# Substitutions in an antibody against a BrnT family toxin

The target is a bacterial BrnT family toxin: MKFEYDSEKSVSNHNKHGINFHEAQSLWEDPEYIEIPAITSDEPQFLVIGKINGKHWSGVITYRGECIRIISVRRSRKEEIDLYES

The starting antibody Fv has heavy (HC) and light (LC) chains, each numbered sequentially: VH: QVQLQQSGPRLVRPSQTLSLTCAISGDSITNPFFDWSWIRQSPSRGLEWLGRTFFFRGPLNDYAVSVKSRITVNPDTSRNQFTLQLNSVTPEDTALYYCARGGFGASRGNGGFAYWGQGTLVTVSS VL: QSALTQPASVSGSPGQSITISCTGTSSDFDDRNKFSWYQQHPDKAPKVLLYETSKRPSGVSSRFSGSKSGNTASLTISGLQAEDQADYHCSSLGRRNKFVFGGGTKLTVL

Co-folded model of the target and the binder:
């Protein structure tokens, strides 16, 4: 898998949510991660829900070809956890 | 007991819209843990997933790339059913069409399509 | 979209064991993809036999078993019975909602 992201947004995401976008790439190592399309006005976005070190994380991404562009990552909300664990 | 009951016309003319309905009993179309798919089967293509509808904070859809420009799958929550609309059909769209329930998550999404409608053979011919 | 490759037909005698293969690309067989097998009798909808490569739903006989190695998934039917005569389909559920089916295998019980 190939990833891309804005390096300044990665730093701010770490400051705000406790994870940078390099660390967040581990989300795709969870064999049980799920991907859900999101309602967007322009470029299609997706919500990815998975586990990193026993904790649930949710990422907003888009695709540039086969490249995954990471937009934001935060701890999963309850309904996202419930969907993952269903 | 979950059951899926299909209805719709069996003959469609080229360039027209193919429309099918799948009625759900024993579960709700808004159940966030499941998704609701259309799958078709033909001798030349075998089984082919077309698209799905599901609910997560509102109605959402996913479509196969091969039909994305022509397909719509709509939920109808008041009737507990969902529809397939496939525009601009050609004879290559002749197939046996199924609706099916899939799911998300490790326990339910990994179980594949456990519930299927009875199938509707749709012929596209002039 | 390329389908998974299955033999077009296989045959066996009652009581024998047979194996149906399902082969794809390394992308189709990514560790994160989920594999299922379906049985389909004439004029009937497919019925799930195995999910997550080898797990059986309630009500499916232990005569059906599954495995995966490299880019190949396998369905094994032991103690072959006349009612096993049907079409068998493999599927891979991958990322970005890529549902890929095999071309199907017709099993004849002789």
């Amino acid at each position: 898998m190939k990833f891309e992201y804005d390096s300044e947004k990665s730093v701010s995401n770490h400051n705000k949510h406790g994870i940078n976008f390099h660390e967040a790439q581990s989300l795709w190592e969870d064999p049980e991660y799920i991907e859900i399309p999101a309602i967007t006005s322009d470029e299609p976005q997706f919500l990815v829900i998975g586990k990193i070190n026993g904790k649930h994380w949710s990422g907003v991404i888009t695709y540039r070809g086969e490249c995954i562009r990471i937009i934001s990552v935060r701890r999963s909300r309850k309904e996202e956890i419930d969907l993952y664990e269903s | 007991q979950v059951q899926l009951q299909q209805s719709g016309p069996r003959l469609v003319r080229p360039s027209q819209t193919l429309s099918l309905t799948c009625a759900i009993s024993g579960d709700s179309i808004t159940n966030p843990f499941f998704d609701w798919s259309w799958i078709r089967q033909s001798p030349s293509r075998g089984l082919e997933w077309l698209g799905r509808t599901f609910f997560f904070r509102g109605p959402l859809n996913d479509y196969a790339v091969s039909v994305k420009s022509r397909i719509t799958v709509n939920p109808d929550t008041s009737r507990n059913q969902f529809t397939l609309q496939l525009n601009s059909v050609t004879p290559e769209d002749t197939a046996l069409y199924y609706c099916a329930r899939g799911g998300f998550g490790a326990s339910r999404g990994n179980g594949g399509f456990a519930y299927w409608g009875q199938g509707t053979l749709v012929t596209v011919s002039s | 979209q390329s389908a998974l490759t299955q033999p077009a037909s296989v045959s066996g005698s009652p009581g024998q064991s047979i194996t149906i293969s399902c082969t794809g690309t390394s992308s189709d067989f990514d560790d994160r993809n989920k594999f299922s097998w379906y049985q389909q009798h004439p004029d009937k909808a497919p019925k799930v036999l195995l999910y997550e490569t080898s797990k059986r739903p309630s009500g499916v006989s232990s005569r059906f078993s599954g495995s995966k190695s490299g880019n190949t998934a396998s369905l094994t039917i032991s103690g072959l019975q006349a009612e096993d005569q049907a079409d068998y389909h493999c599927s891979s559920l991958g990322r970005r909602n890529k549902f890929v089916f095999g071309g199907g295998t017709k099993l004849t019980v002789l």

All structures and outcomes below are computed predictions, plausible but never checked by measurement.

1. LC R96, in CDR-L3, rests against target Y63, hydrogen bonds to the backbone of G65 and forms a salt bridge with E66. Is the binder improved by R to S at LC position 96? It appears not; predicted binding worsens. The mutant has no reliable pose, but serine is probably too short to replace those contacts, and it lacks the charge.

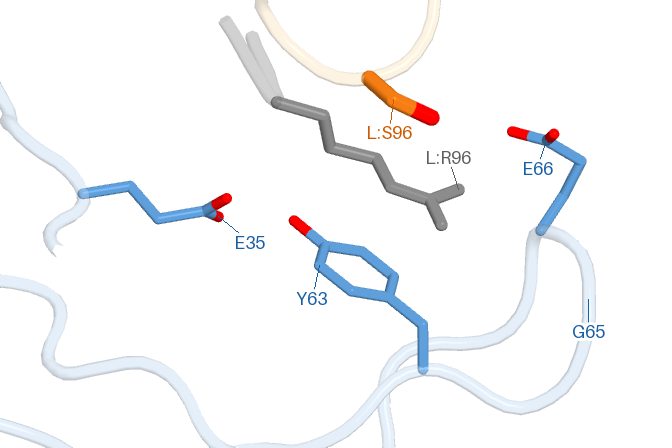
R to S at LC position 96, overlaid on the parent pose, with the old side chain gray, the new one orange and target E35, Y63, G65 and E66 blue. Here and below, any dashes link polar atoms that lie close in one sampled model; the text follows the consensus of the predictions, so the two can differ.

2. HC F56 sits among target I36, L47, E79, E80 and L83, while HC F104 touches target L83 and bonds to S86 through its backbone. Are F to N at HC position 56 and F to T at HC position 104 expected to increase affinity? No; a large decrease is expected. No dependable pose emerges. Small polar residues probably cover this hydrophobic patch poorly, though their effects cannot be separated.

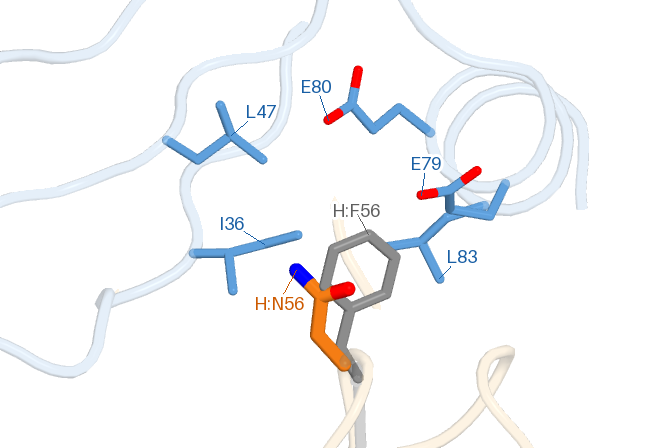
F to N at HC position 56, overlaid on the parent pose beside target I36, L47, E79, E80 and L83.

3. HC R57 forms salt bridges with target E79 and E80, close to the like charges of target R74 and R77. Suppose R to K at HC position 57 were present. Would the binder be poorer? Yes, much poorer, according to the prediction. Its placement is uncertain, but positive charge alone seems insufficient. Arginine's broad tip may be needed to engage both glutamates.

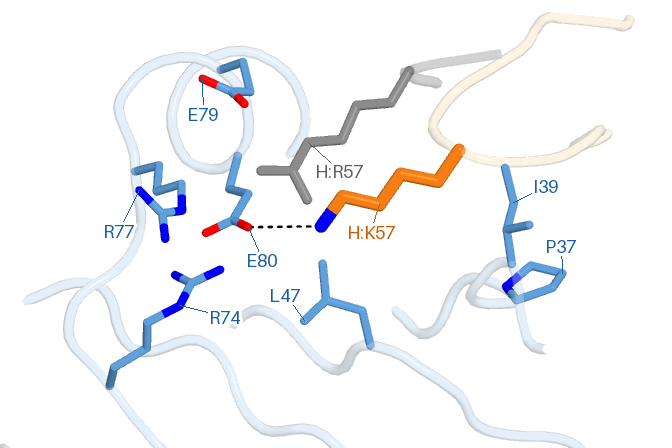
R to K at HC position 57, with target residues including R74, R77, E79 and E80.

4. HC N61, in CDR-H2, only grazes target P37. Would N to I at HC position 61 be expected to raise or lower binding? Lower it, most likely. The mutant cannot be placed with confidence, and so faint an original contact does not explain the loss.

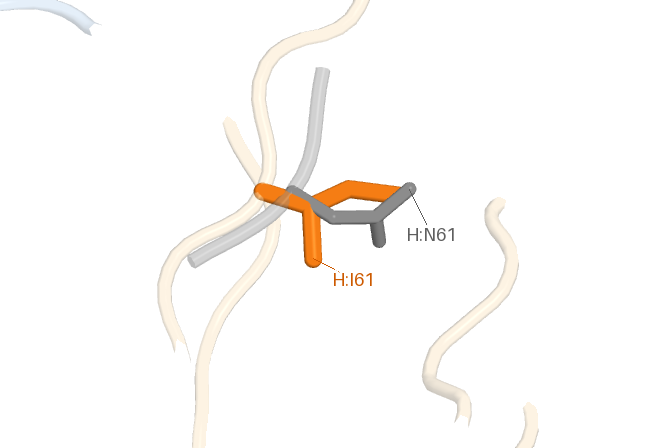
N to I at HC position 61, overlaid on the parent pose, with no target residue near enough to draw.

5. LC E52, in CDR-L2, lies near another negative charge, target E32. Does E to K at LC position 52 make predicted binding tighter, looser or the same? Much tighter. The lysine forms a salt bridge with E32, and turning repulsion into attraction is the likely reason. Elsewhere, HC F104 reaches target I36 and LC D30 bonds to target Y33, while LC R32 leaves target M1. This mutant becomes the parent sequence.

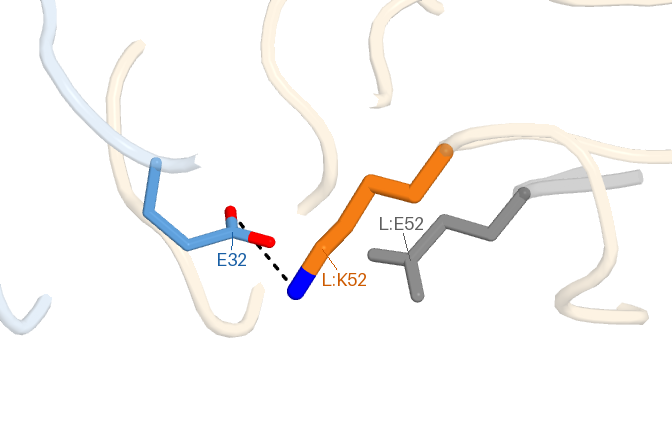
E to K at LC position 52, beside target E32.

6. HC F33, in CDR-H1, lies against D82, L83 and S86 at the end of the target chain. Is the binder improved by F to N at HC position 33? It appears not; modelled binding worsens sharply. There is no trustworthy pose to inspect, but asparagine presumably cannot replace the ring's broad surface.

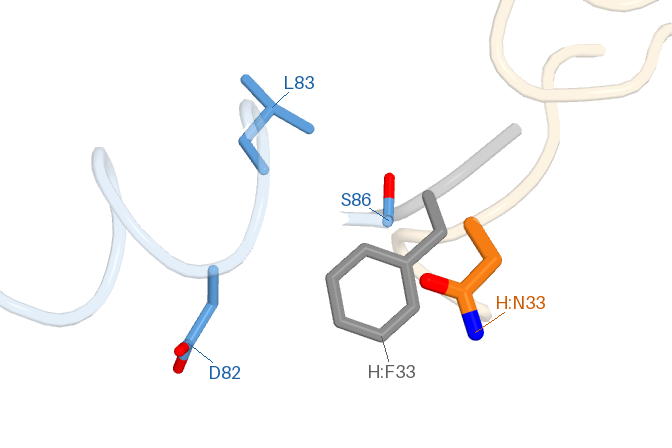
F to N at HC position 33, with target D82, L83 and S86.

7. HC R108, in CDR-H3, touches target S86. Is R to N at HC position 108 expected to increase affinity? Yes, an increase is expected. Asparagine keeps that contact, LC R32 regains target M1, and LC R95 gains a salt bridge with target E66. Meanwhile, HC A106 loses target E32 and Y84, and LC D30 loses target Y33. A compact residue may fit better here, although these mixed changes offer no clear explanation. The substitution joins the parent sequence.

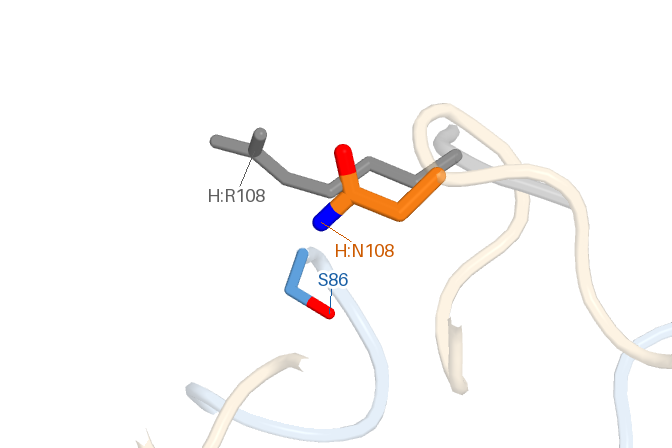
R to N at HC position 108, beside target S86.

8. HC G105 bonds through its backbone to target S86, which HC N108 also touches. Suppose G to D at HC position 105 and N to D at HC position 108 were present. Would the binder be poorer? Yes, a far poorer one is predicted. The pose is unresolved. This acidic part of the target may repel the aspartates, or position 105 may lack room for a side chain.

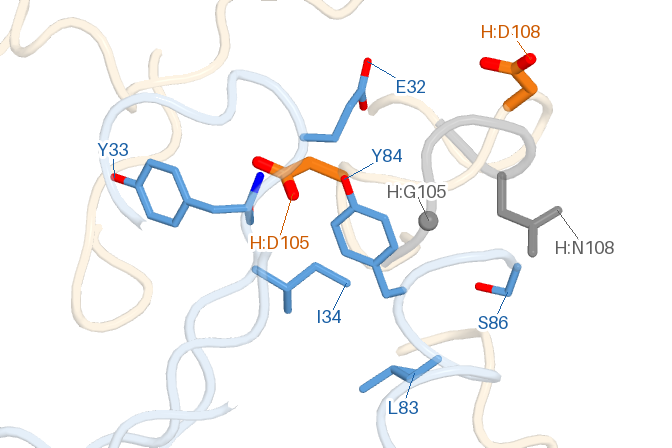
G to D at HC position 105 and N to D at HC position 108, overlaid on the parent pose near target E32, I34, Y84 and S86.

9. LC R95 touches target M1 and Y63 and pairs with E66. LC R96 touches target Y63 and hydrogen bonds to E35 and G65. Would R to W at LC position 95 with R to F at LC position 96 be expected to raise or lower binding? Lower it, most likely. Both rings meet target Y63, and the tryptophan also touches M1 and I68, but the salt bridge and hydrogen bonds disappear. The added packing apparently fails to repay that loss.

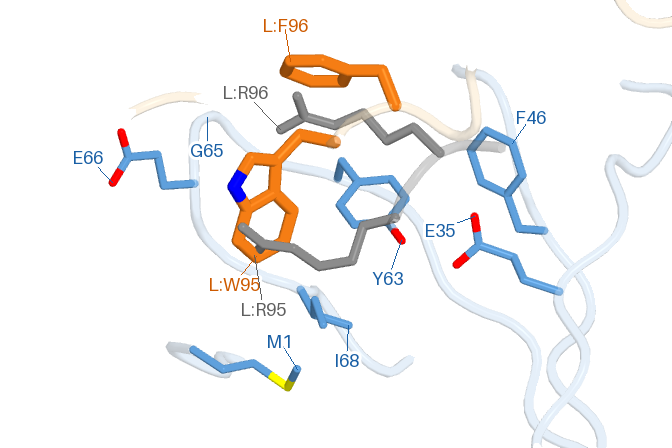
R to W at LC position 95 and R to F at LC position 96, with target residues including M1, Y63, E66 and I68.

10. HC F33 covers target D82, L83 and S86. What is the verdict on F to L at HC position 33: tighter, looser or the same? Much looser, as modelled. Leucine keeps L83 and S86 but misses D82. HC F54 also loses target I36, and HC G105 and N108 lose contacts with target S86. Hydrophobic character alone seems insufficient, and the ring's shape may help seat the neighboring loops.

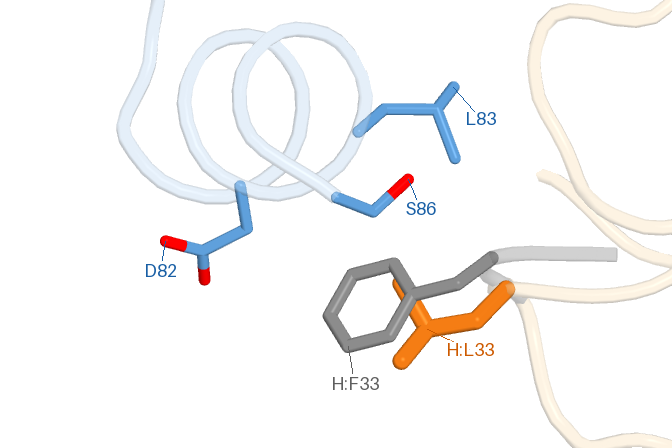
F to L at HC position 33, with target D82, L83 and S86.

11. HC F104 touches target I34, I36 and L83, while HC F33 meets target D82, L83 and S86. Is the binder improved by F to Y at both HC positions 33 and 104? It appears not; computed binding worsens. The tyrosines keep the same partners, so the contacts do not explain the result. One possibility is a cost for partly burying either new hydroxyl.

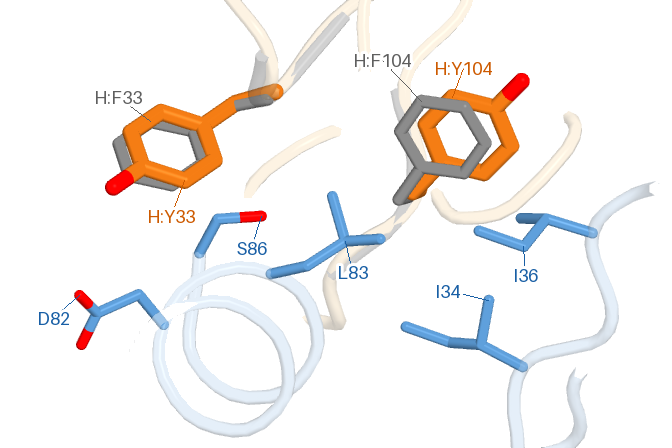
F to Y at HC positions 33 and 104, with target I34, I36, D82, L83 and S86.

12. The same two phenylalanines share target L83 in the parent sequence. Is F to Y at HC position 33 with F to E at HC position 104 expected to increase affinity? No; a steep decrease is expected, and no reliable pose is found. Only position 104 differs from the previous mutant, which suggests that a negative charge is especially unwelcome beside the target's hydrophobic I34, I36 and L83.

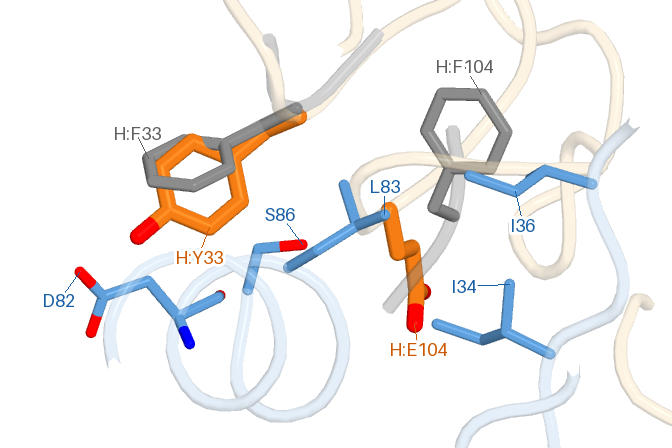
F to Y at HC position 33 and F to E at HC position 104, overlaid on the parent pose near target I34, I36, D82, L83 and S86.

13. Suppose F to V at HC position 104 removed the ring that lies against target I34, I36 and L83. Would the binder be poorer? No, it is predicted to be about as good as before. Valine touches only L83, but HC A106 gains contacts with target E32 and Y84, and HC S107 bonds to the backbone of target E85. These gains may offset the lost packing and some lost LC contacts. The parent sequence keeps phenylalanine.

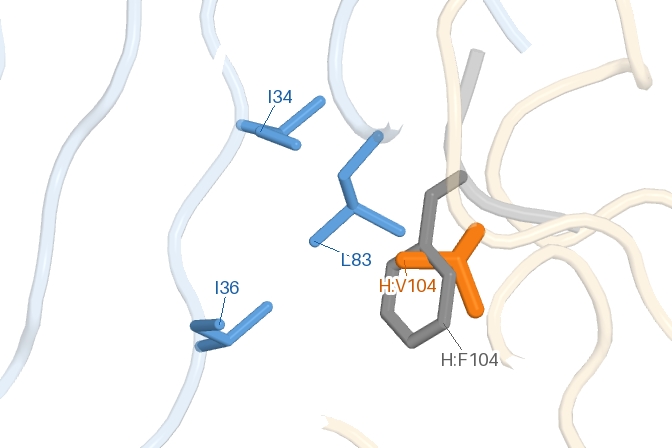
F to V at HC position 104, with target I34, I36 and L83.

14. HC F56, in CDR-H2, spans target I36 on a strand and E79, E80 and L83 on a helix. Would F to I at HC position 56 be expected to raise or lower binding? Lower it, most likely by a wide margin. Isoleucine reaches only I36. Neighboring HC R57 stops packing against the target glutamates, and HC F104 loses target I34. The shorter, branched side chain seems unable to bridge strand and helix.

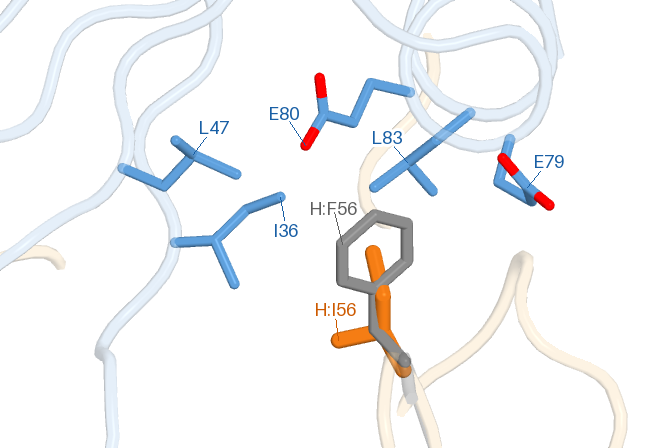
F to I at HC position 56, with target I36, L47, E79, E80 and L83.

15. HC F104 contacts target I34, I36 and L83, and LC R95 contacts target M1, Y63 and E66. With F to M at HC position 104 and R to P at LC position 95, is predicted binding tighter, looser or the same? Tighter. Methionine keeps only L83, and proline merely brushes target Y33, E35 and Y63. HC A106 and N108 gain backbone hydrogen bonds with target Y84 and S86, respectively, though LC R32 loses its bond to target W28. Flexible methionine may let CDR-H3 settle, or proline may steady CDR-L3, but neither can be credited alone. Both enter the parent sequence.

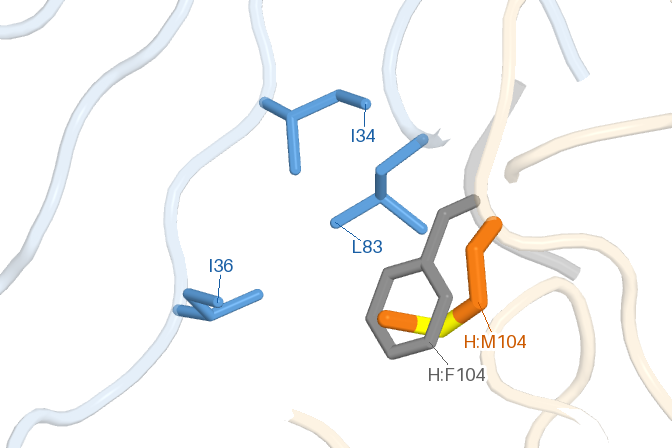
F to M at HC position 104, with target I34, I36 and L83.

16. HC L60, in CDR-H2, leans on target I39. Is the binder improved by L to I at HC position 60? It appears not; predicted binding stays about the same. Isoleucine contacts target P37 instead, while HC F54 and D62 lose their hold on it. This looks like an even trade of packing, and the parent sequence is unchanged.

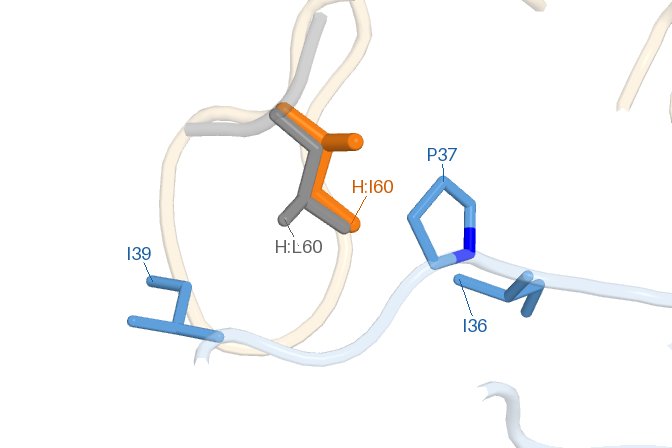
L to I at HC position 60, with target I36, P37 and I39.

17. LC R96 now touches target F46 and Y63, hydrogen bonds to E35 and G65, and pairs with E66. Is R to Y at LC position 96 expected to increase affinity? No; a decrease is expected. Tyrosine keeps Y63 and the backbone bond to E35, and LC N97 adds bonds to target E35. Losing the contacts with F46, G65 and E66 probably outweighs that gain.

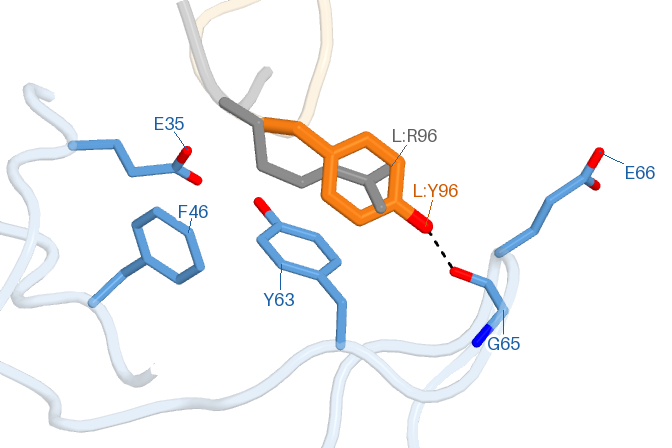
R to Y at LC position 96, with target E35, F46, Y63, G65 and E66.

18. HC G105 makes a backbone hydrogen bond to target S86. Suppose G to T at HC position 105 were present. Would the binder be poorer? Yes, a much poorer one is expected. Threonine touches target I34, but the original bond vanishes, along with backbone bonds from HC A106 to target Y84 and S86 and from HC S107 to target S86. Glycine probably permits a loop shape or close approach that a side chain prevents.

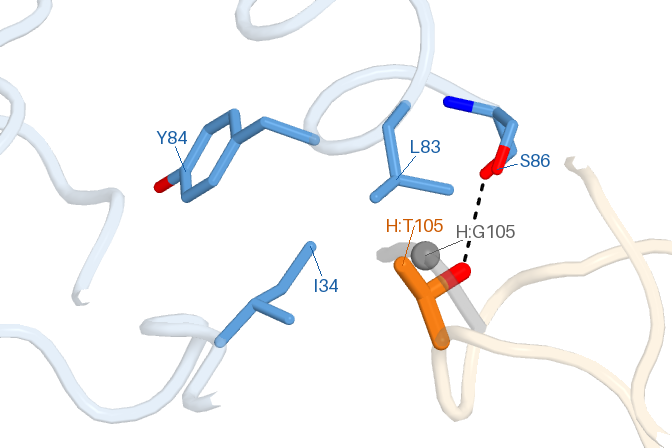
G to T at HC position 105, with target I34, L83, Y84 and S86.

The best design overall is mutant 15, which has a confidently modelled interface and is predicted to bind far better than the start. It carries E to K at LC position 52, R to P at LC position 95, F to M at HC position 104 and R to N at HC position 108.

Its sequence is: VH: QVQLQQSGPRLVRPSQTLSLTCAISGDSITNPFFDWSWIRQSPSRGLEWLGRTFFFRGPLNDYAVSVKSRITVNPDTSRNQFTLQLNSVTPEDTALYYCARGGMGASNGNGGFAYWGQGTLVTVSS VL: QSALTQPASVSGSPGQSITISCTGTSSDFDDRNKFSWYQQHPDKAPKVLLYKTSKRPSGVSSRFSGSKSGNTASLTISGLQAEDQADYHCSSLGPRNKFVFGGGTKLTVL

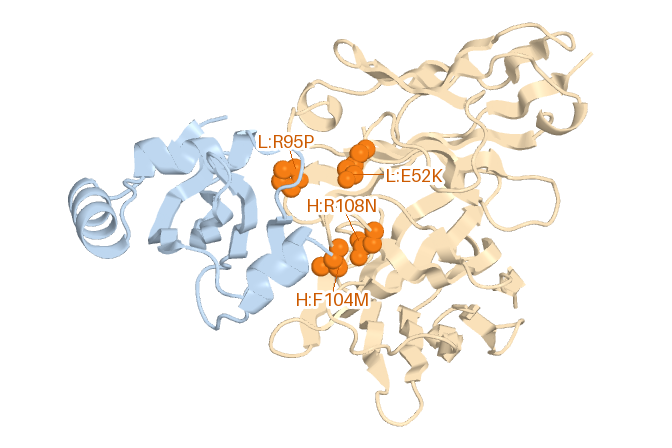
The final complex, with the target pale blue, the binder pale orange and side chains that differ from the start as orange spheres.

Against this target, the predictions favor phenylalanine at HC positions 33 and 56, covering the helix around target L83, and arginine at HC position 57, paired with target E79 and E80. Even conservative replacements at these positions can be very costly. HC position 104 is more forgiving: nonpolar phenylalanine, valine and methionine all serve, whereas mutants with threonine, tyrosine or glutamate fare worse, though each of those carries a second substitution.

Around target S86, the predictions favor a CDR-H3 that can make backbone hydrogen bonds, with glycine at HC position 105 and asparagine at HC position 108. On the LC, they favor lysine at position 52, facing target E32, and arginine at position 96, reaching target G65 and E66. LC position 95 can do without its charge, at least as proline alongside HC M104. The changes to avoid are shrinking the two key rings, replacing the two key arginines, giving HC position 105 a side chain, putting isoleucine at HC position 61 and bringing negative charge near the target's acidic residues.